The starting design was a nanobody (VHH) directed against the protein HGH1 homolog of Rhagoletis pomonella, or possibly one domain of it. All structures and effects on binding described here came from calculation rather than experiment.

Target sequence: MANAETSEDAHTATIKELITFMHPTQRLDLKAVALTHVLSLTGSEEGKKAILTLDDVLVALFNLTNDDNHTVAKDAILSLINLSAEGEGAIRVYETAKSLIPVRRYFYIFA

Starting nanobody sequence: QVQLVESGGGLVQAGASLRLSCAASGSISNFSPSIVGWYRQAPGKQRELVAAIFRASGYTNYADSVKGRFTISRDRAKNMVYLQMNSLKPEDTAVYYCNFNARRGGEQYDSWGQGTQVTVSS

The two are predicted to dock like this:
């Protein structure tokens, strides 16, 4: 099956792979590489659409906004800004932020 | 278990080309997604990422110092990753290492080769 050759399928498969390397405990250089590609995808309508179909990417981006490495944190923030620039993206980013705030605050306090 | 063997290093003149190979063996098919990277370490310097490729998707990333001169590629059927190095400069002199990294079931798998020496004379 040639799903990786279609634009939308190729983006979705790529994004699922990138998420694997966006874990907060991931080795920094790999995390940074994965995030660079996510940020690049937010520069196109097709890339934004693919990201917005995958809740796990939005969660991963939010988790990285507080990363100890400032470049990783900045790229995560820029990615979320790009995703929230238009209606559907703004709604999805806002809803994801709302669902995470109590859990993250709780872990931060007790971690 | 993934084992990595680098090859293709050597001594060359500035401006020359070399192609490094990273042969992966073992259970590599069990680790998708995974990333393979080429790193280099010059004497007295820290190891640095040169190029990386996401094994399933084929996405690539390059250090600024090698962009336009080096190309990473893969042959999934042969479990090979390559680094084509063109327009070599003396500052490219280093030991080059291949790295495989994957996450599966919450575990991180990280394997390194033994390295291959690249020496570029002026």

Residues are numbered sequentially along each chain, not by an antibody scheme. The nanobody lay across two helical stretches of the target and the loop between them. In CDR2, Phe54 packed against target Glu17, Leu18, Val33, Ala34 and His37, while Ser57 and the backbone of Ala56 hydrogen-bonded to target Glu17. Ile35 of CDR1 covered target Phe21 and Leu30. Framework Tyr39 and the CDR3 residues Asn99 and Asp110 converged on Arg27 in the target loop. Each variant was built on the working design, the best obtained up to that point, and compared with it.

## Variant F54W

The CDR2 substitution F54W weakened predicted binding. Tryptophan kept most of the phenylalanine's partners and reached target Phe21, but no longer packed on target His37. The larger indole may have fitted this mostly nonpolar surface less well, and Phe54 was retained.

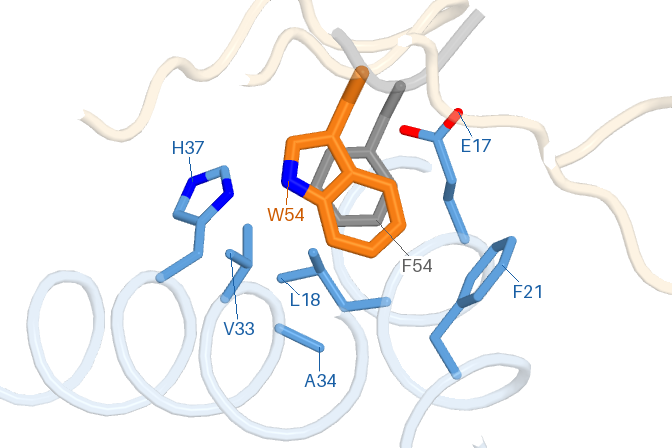
F54W beside target Leu18, Phe21, Val33 and His37, with the old side chain gray, the new one orange and target residues blue. Throughout, dashed lines are the polar contacts of just the one model drawn; some don't hold up in repeat predictions, and the text doesn't count them.

## Variant Y59F

Y59F, in CDR2, left predicted affinity essentially unchanged. Either ring packed against target His37, suggesting that the tyrosine hydroxyl contributed little. The working design kept Tyr59.

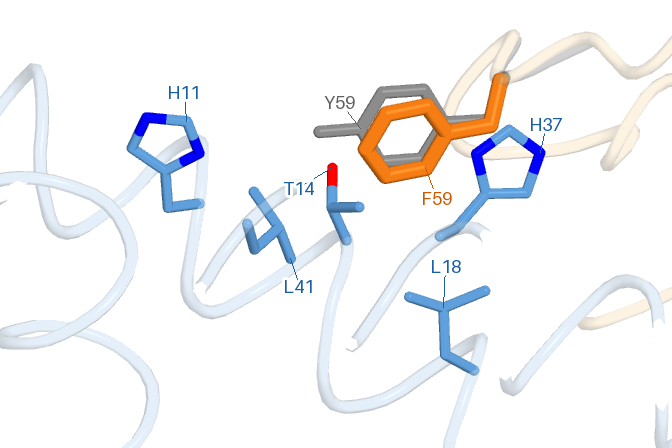
Y59F with target Thr14, Leu18 and His37.

## Variant N101V

In CDR3, N101V was predicted to be tolerated but brought no gain. Valine preserved the packing on target Leu30 and added Phe21, while binder Ser57 lost its hydrogen bonds to target Glu17. These changes may have offset each other, and the substitution was not adopted.

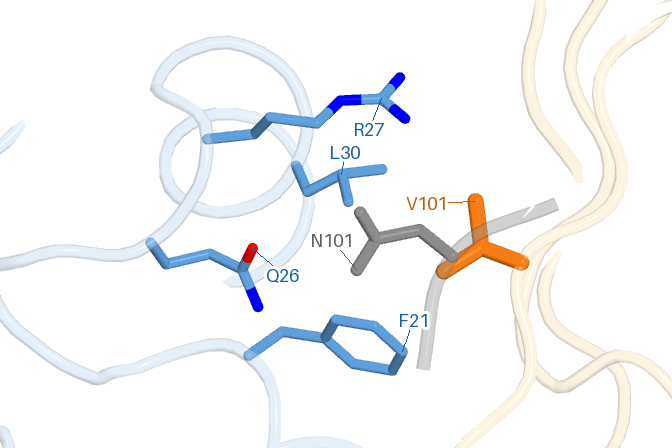
N101V near target Phe21, Gln26, Arg27 and Leu30.

## Variant S57N

S57N, in CDR2, underperformed in silico and was discarded. Serine had packed on target Thr14 and bonded to Glu17 through both backbone and side chain, whereas asparagine only grazed target Thr14 and His37. Binder Ala56 also lost its bond to that glutamate, and Phe54 some packing, suggesting that the whole loop had become less well seated.

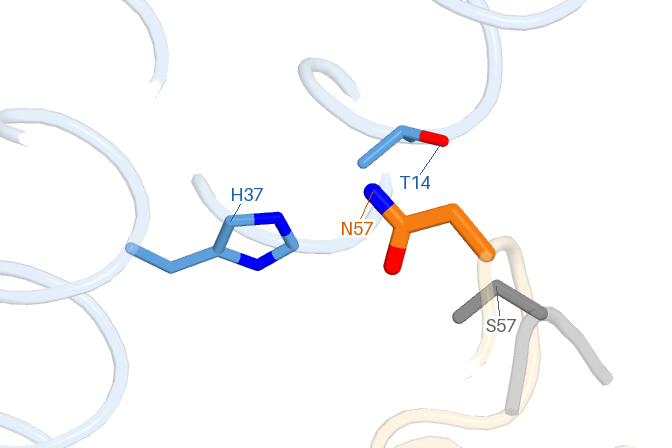
S57N near target Thr14 and His37, with the old binder superimposed on the new pose.

## Variant N61R

With N61R in CDR2, the nanobody was less likely to bind, by the model. Arginine extended the packing from target Val33 to Thr36, while binder Arg103 left target Thr20 and formed a hydrogen bond to His23. These contacts did not clearly explain the decline. Asn61 stayed.

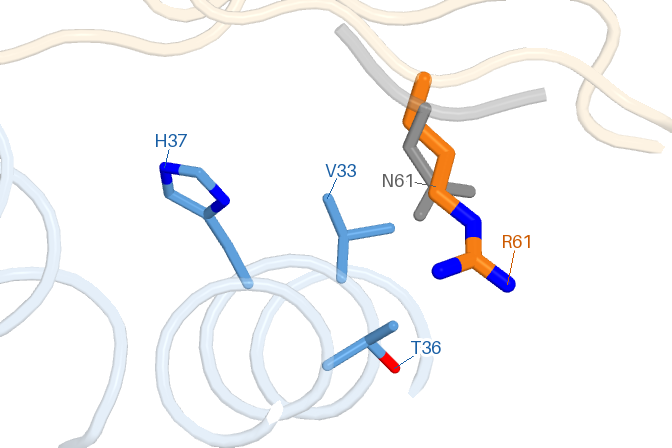
N61R alongside target Val33, Thr36 and His37.

## Variant S57F with R103Q

Combining S57F in CDR2 with R103Q in CDR3 sharply decreased predicted affinity. Phe57 packed on target Ala13 and Thr14 but made neither of the serine's hydrogen bonds to Glu17. Gln103 kept target Thr20 and lost His23. Either loss could have mattered, and both substitutions were dropped.

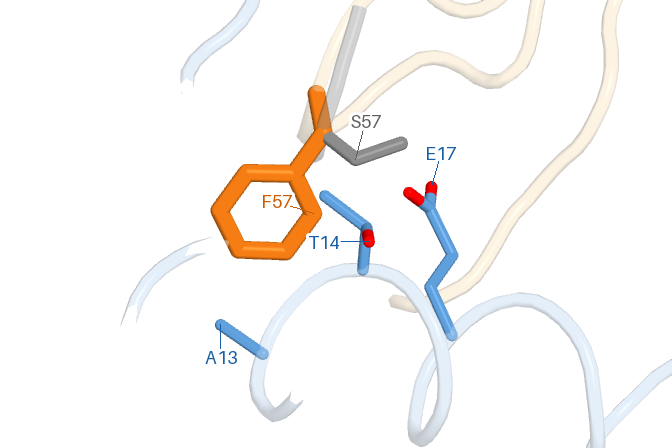
S57F with target Ala13, Thr14 and Glu17.

## Variant S32I with R55M

S32I in CDR1 together with R55M in CDR2 increased predicted affinity. Position 32 had no persistent target contact before or after. Arg55 had only brushed target Glu17, whereas Met55 hydrogen-bonded to it through the backbone, perhaps reflecting a better-placed loop. This variant could not separate the substitutions, and both entered the working design.

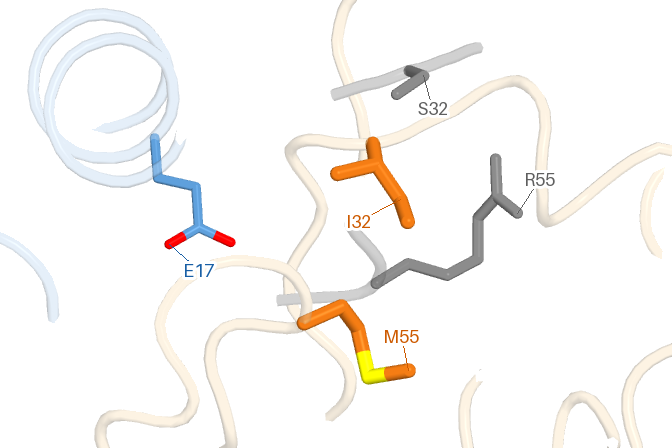
R55M and S32I, shown with target Glu17.

## Variant A56L with S57H

The neighbouring CDR2 substitutions A56L and S57H made no appreciable difference to predicted binding. Leu56 reproduced the alanine's backbone bond and packing with target Glu17. His57 preserved the serine's bonds to that glutamate and also packed against it, so a larger residue appeared acceptable here when those bonds survived. Neither was carried forward.

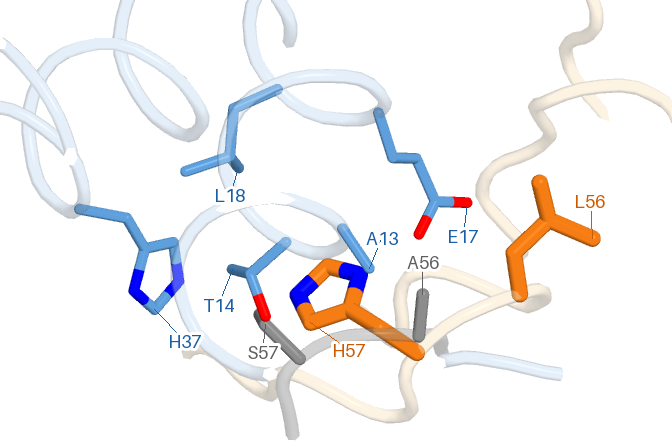
A56L and S57H near target Thr14, Glu17 and His37.

## Variant A56K

A56K, in CDR2, outperformed the working design in silico and was adopted. Like alanine, lysine packed on target Glu17 and bonded to it through the backbone. A positive charge may suit this acidic neighbour, although no salt bridge appeared. Elsewhere, binder Thr60 gained a backbone hydrogen bond to target His37, binder Pro33 shifted from target Glu17 to Phe21, and binder Gln108 lost its bond to target Gln26.

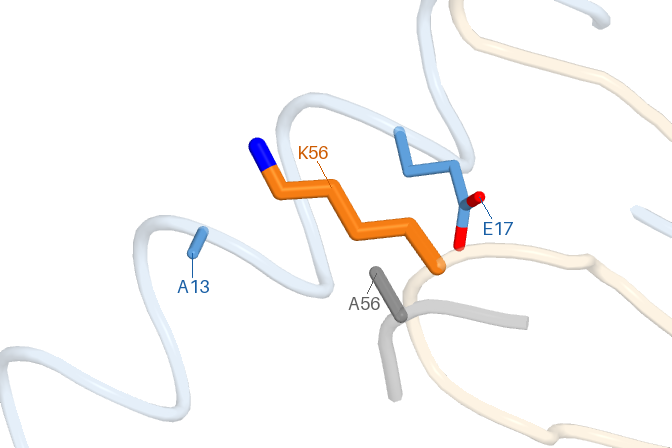
A56K next to target Ala13 and Glu17.

## Variant G106D

The CDR3 substitution G106D was neutral in silico. Glycine had no lasting contact with the target, and aspartate only skimmed target His23, consistent with a peripheral position. Gly106 remained.

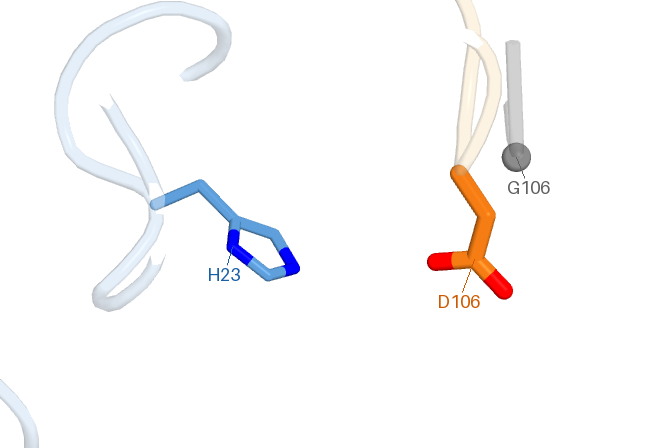
G106D and target His23.

## Variant N101L

N101L, in CDR3, was predicted to be damaging and was not kept. Like valine earlier, leucine added target Phe21 to the contact with Leu30. This time, however, binder Pro33 lost target Thr20 and Phe21, and binder Ile35 lost target Leu30. The longer side chain may have crowded CDR1, a cost apparently not repaid by new contacts from binder Ser34 and Ser57.

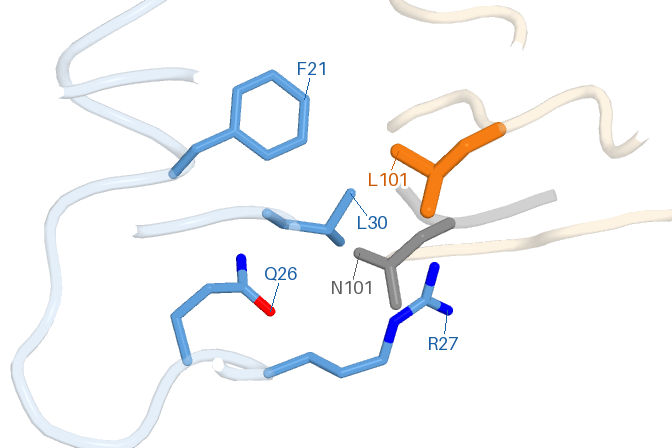
N101L among target Phe21, Gln26, Arg27 and Leu30.

## Variant F54M with R103Y

Predicted binding was much weaker with F54M in CDR2 and R103Y in CDR3. Methionine failed to reach target Val33 and Ala34, which the phenyl ring had covered. Tyr103 retained target Thr20 but gave up Phe21 and His23, and binder Thr60 lost its bond to target His37. The decline could not be assigned to either substitution, and both were rejected.

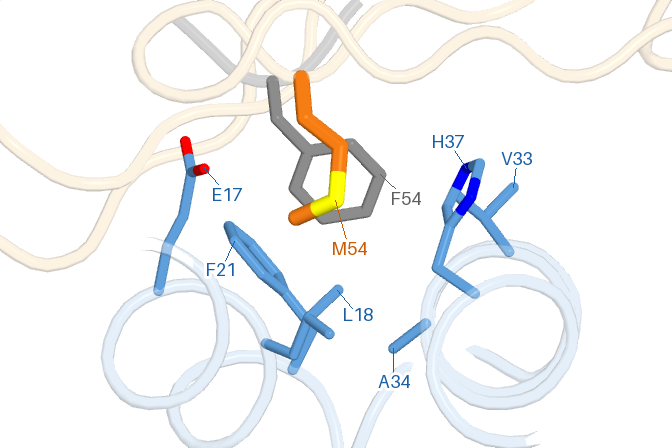
F54M with target Leu18, Phe21, Val33, Ala34 and His37.

## Variant I32S with K56A

Reverting I32S in CDR1 and K56A in CDR2 left predicted affinity about level. Position 32 still made no sustained contact, and Ala56 engaged target Glu17 as lysine had. This variant differed from the starting design only by R55M, which pointed to Met55 as the main source of improvement so far and cast doubt on the benefit of Lys56. The working design nevertheless kept Ile32 and Lys56.

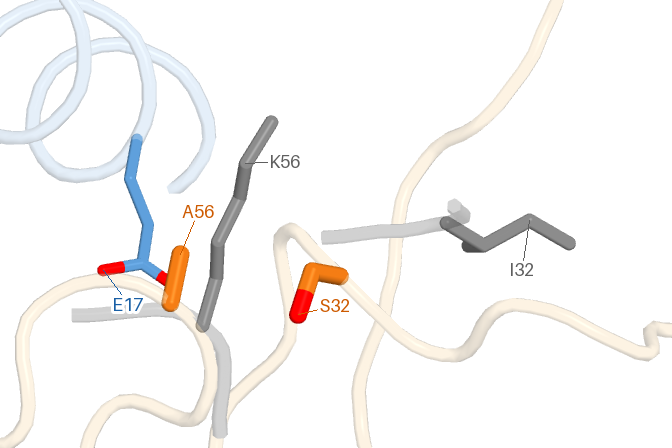
I32S and K56A, shown with target Glu17.

## Variant Y59L

The CDR2 substitution Y59L was predicted to be advantageous and joined the working design. Tyrosine by now packed on target Thr14, Leu18 and His37, and leucine had the same partners. The contacts alone did not explain the gain, though a branched aliphatic chain may have fitted more closely than a flat ring.

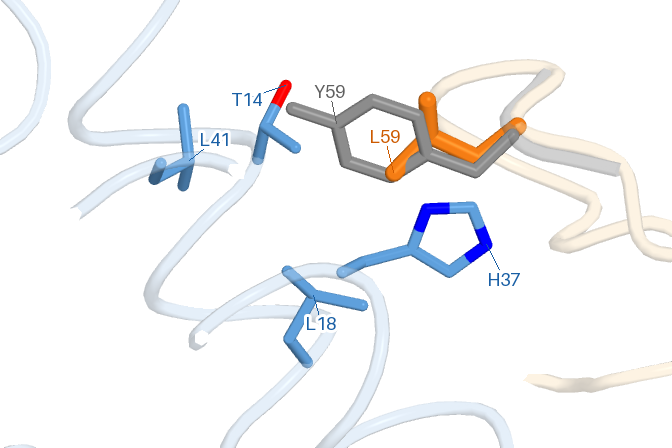
Y59L against target Thr14, Leu18 and His37.

## Variant Q108E

Q108E, in CDR3, had little effect on predicted binding and was not adopted. Glutamine had only glanced against target Thr25, whereas glutamate hydrogen-bonded to target Gln26, as binder Arg103 now also did. Such bonds may have gained little over bonding to water.

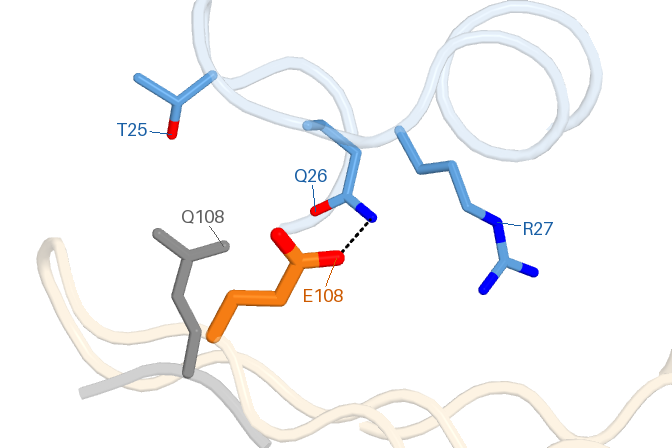
Q108E near target Thr25, Gln26 and Arg27.

## Variant L59G

Predicted affinity decreased with L59G in CDR2. Glycine lost the packing on target Thr14 and Leu18 and made only marginal contact with His37. Together with the other variants here, this suggested that the patch needed a nonpolar side chain to cover it. Leu59 was retained.

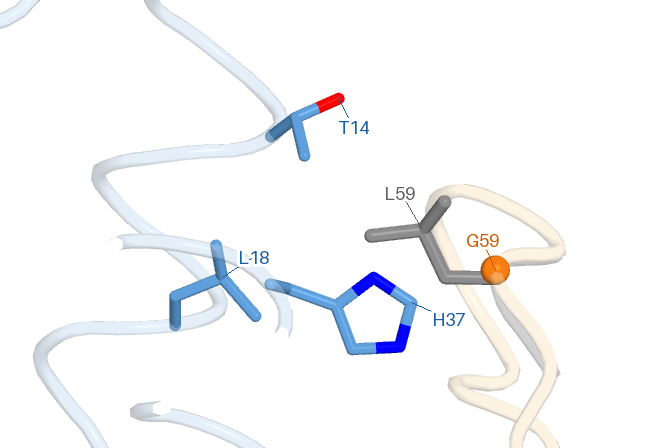
L59G with target Thr14, Leu18 and His37.

## Variant F31S

F31S, in CDR1, was predicted to be tolerated, without benefit. Neither residue contacted the target consistently, so the ring appeared dispensable for the interface. The working design was unchanged.

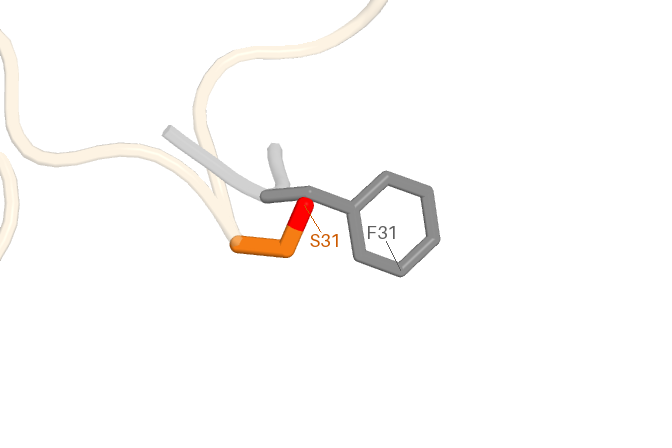
F31S, with no target residue close enough to be drawn.

## The final design and the target's preferences

The best design overall carried S32I, R55M, A56K and Y59L. Its predicted binding was far stronger than that of the starting design, and its interface was modelled with confidence.

Final nanobody sequence: QVQLVESGGGLVQAGASLRLSCAASGSISNFIPSIVGWYRQAPGKQRELVAAIFMKSGLTNYADSVKGRFTISRDRAKNMVYLQMNSLKPEDTAVYYCNFNARRGGEQYDSWGQGTQVTVSS

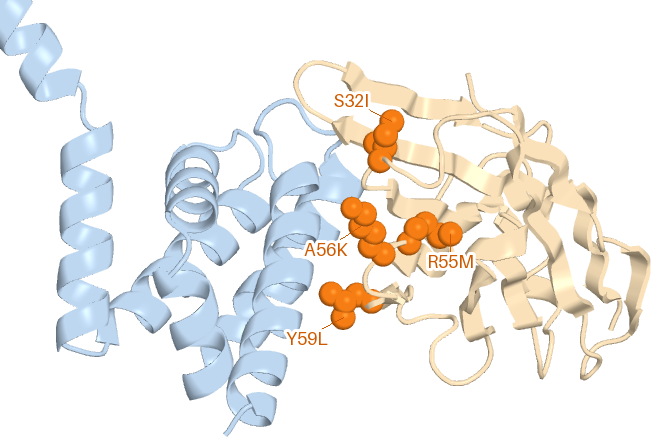
The final complex, with the target pale blue, the binder pale orange and side chains that differ from the start as orange spheres.

The predictions favored nonpolar side chains of the right size over the target helices. Phenylalanine at binder position 54 spanned target Leu18, Phe21, Val33 and His37, while leucine at 59 suited the patch around target Thr14, Leu18 and His37 better than tyrosine or glycine. Binder Pro33 and Ile35 completed the cover of target Phe21 and Leu30.

Target Glu17 called for hydrogen-bond donors, supplied by the backbone at binder position 56 and a side chain such as serine at 57. Methionine was favored over arginine at 55, although its own bond was not evident in the final model. At the target loop, binder Tyr39, Asn99 and Asp110 held target Arg27, the last through a salt bridge; these positions were never varied.

The predictions argued against tryptophan at binder position 54, asparagine at 57, arginine at 61 and leucine at 101, and offered little reward for the changes tried at 31, 106 and 108. They also favored keeping binder Arg103 against target Thr20 and His23, since both of the steepest predicted losses involved its replacement, though never alone.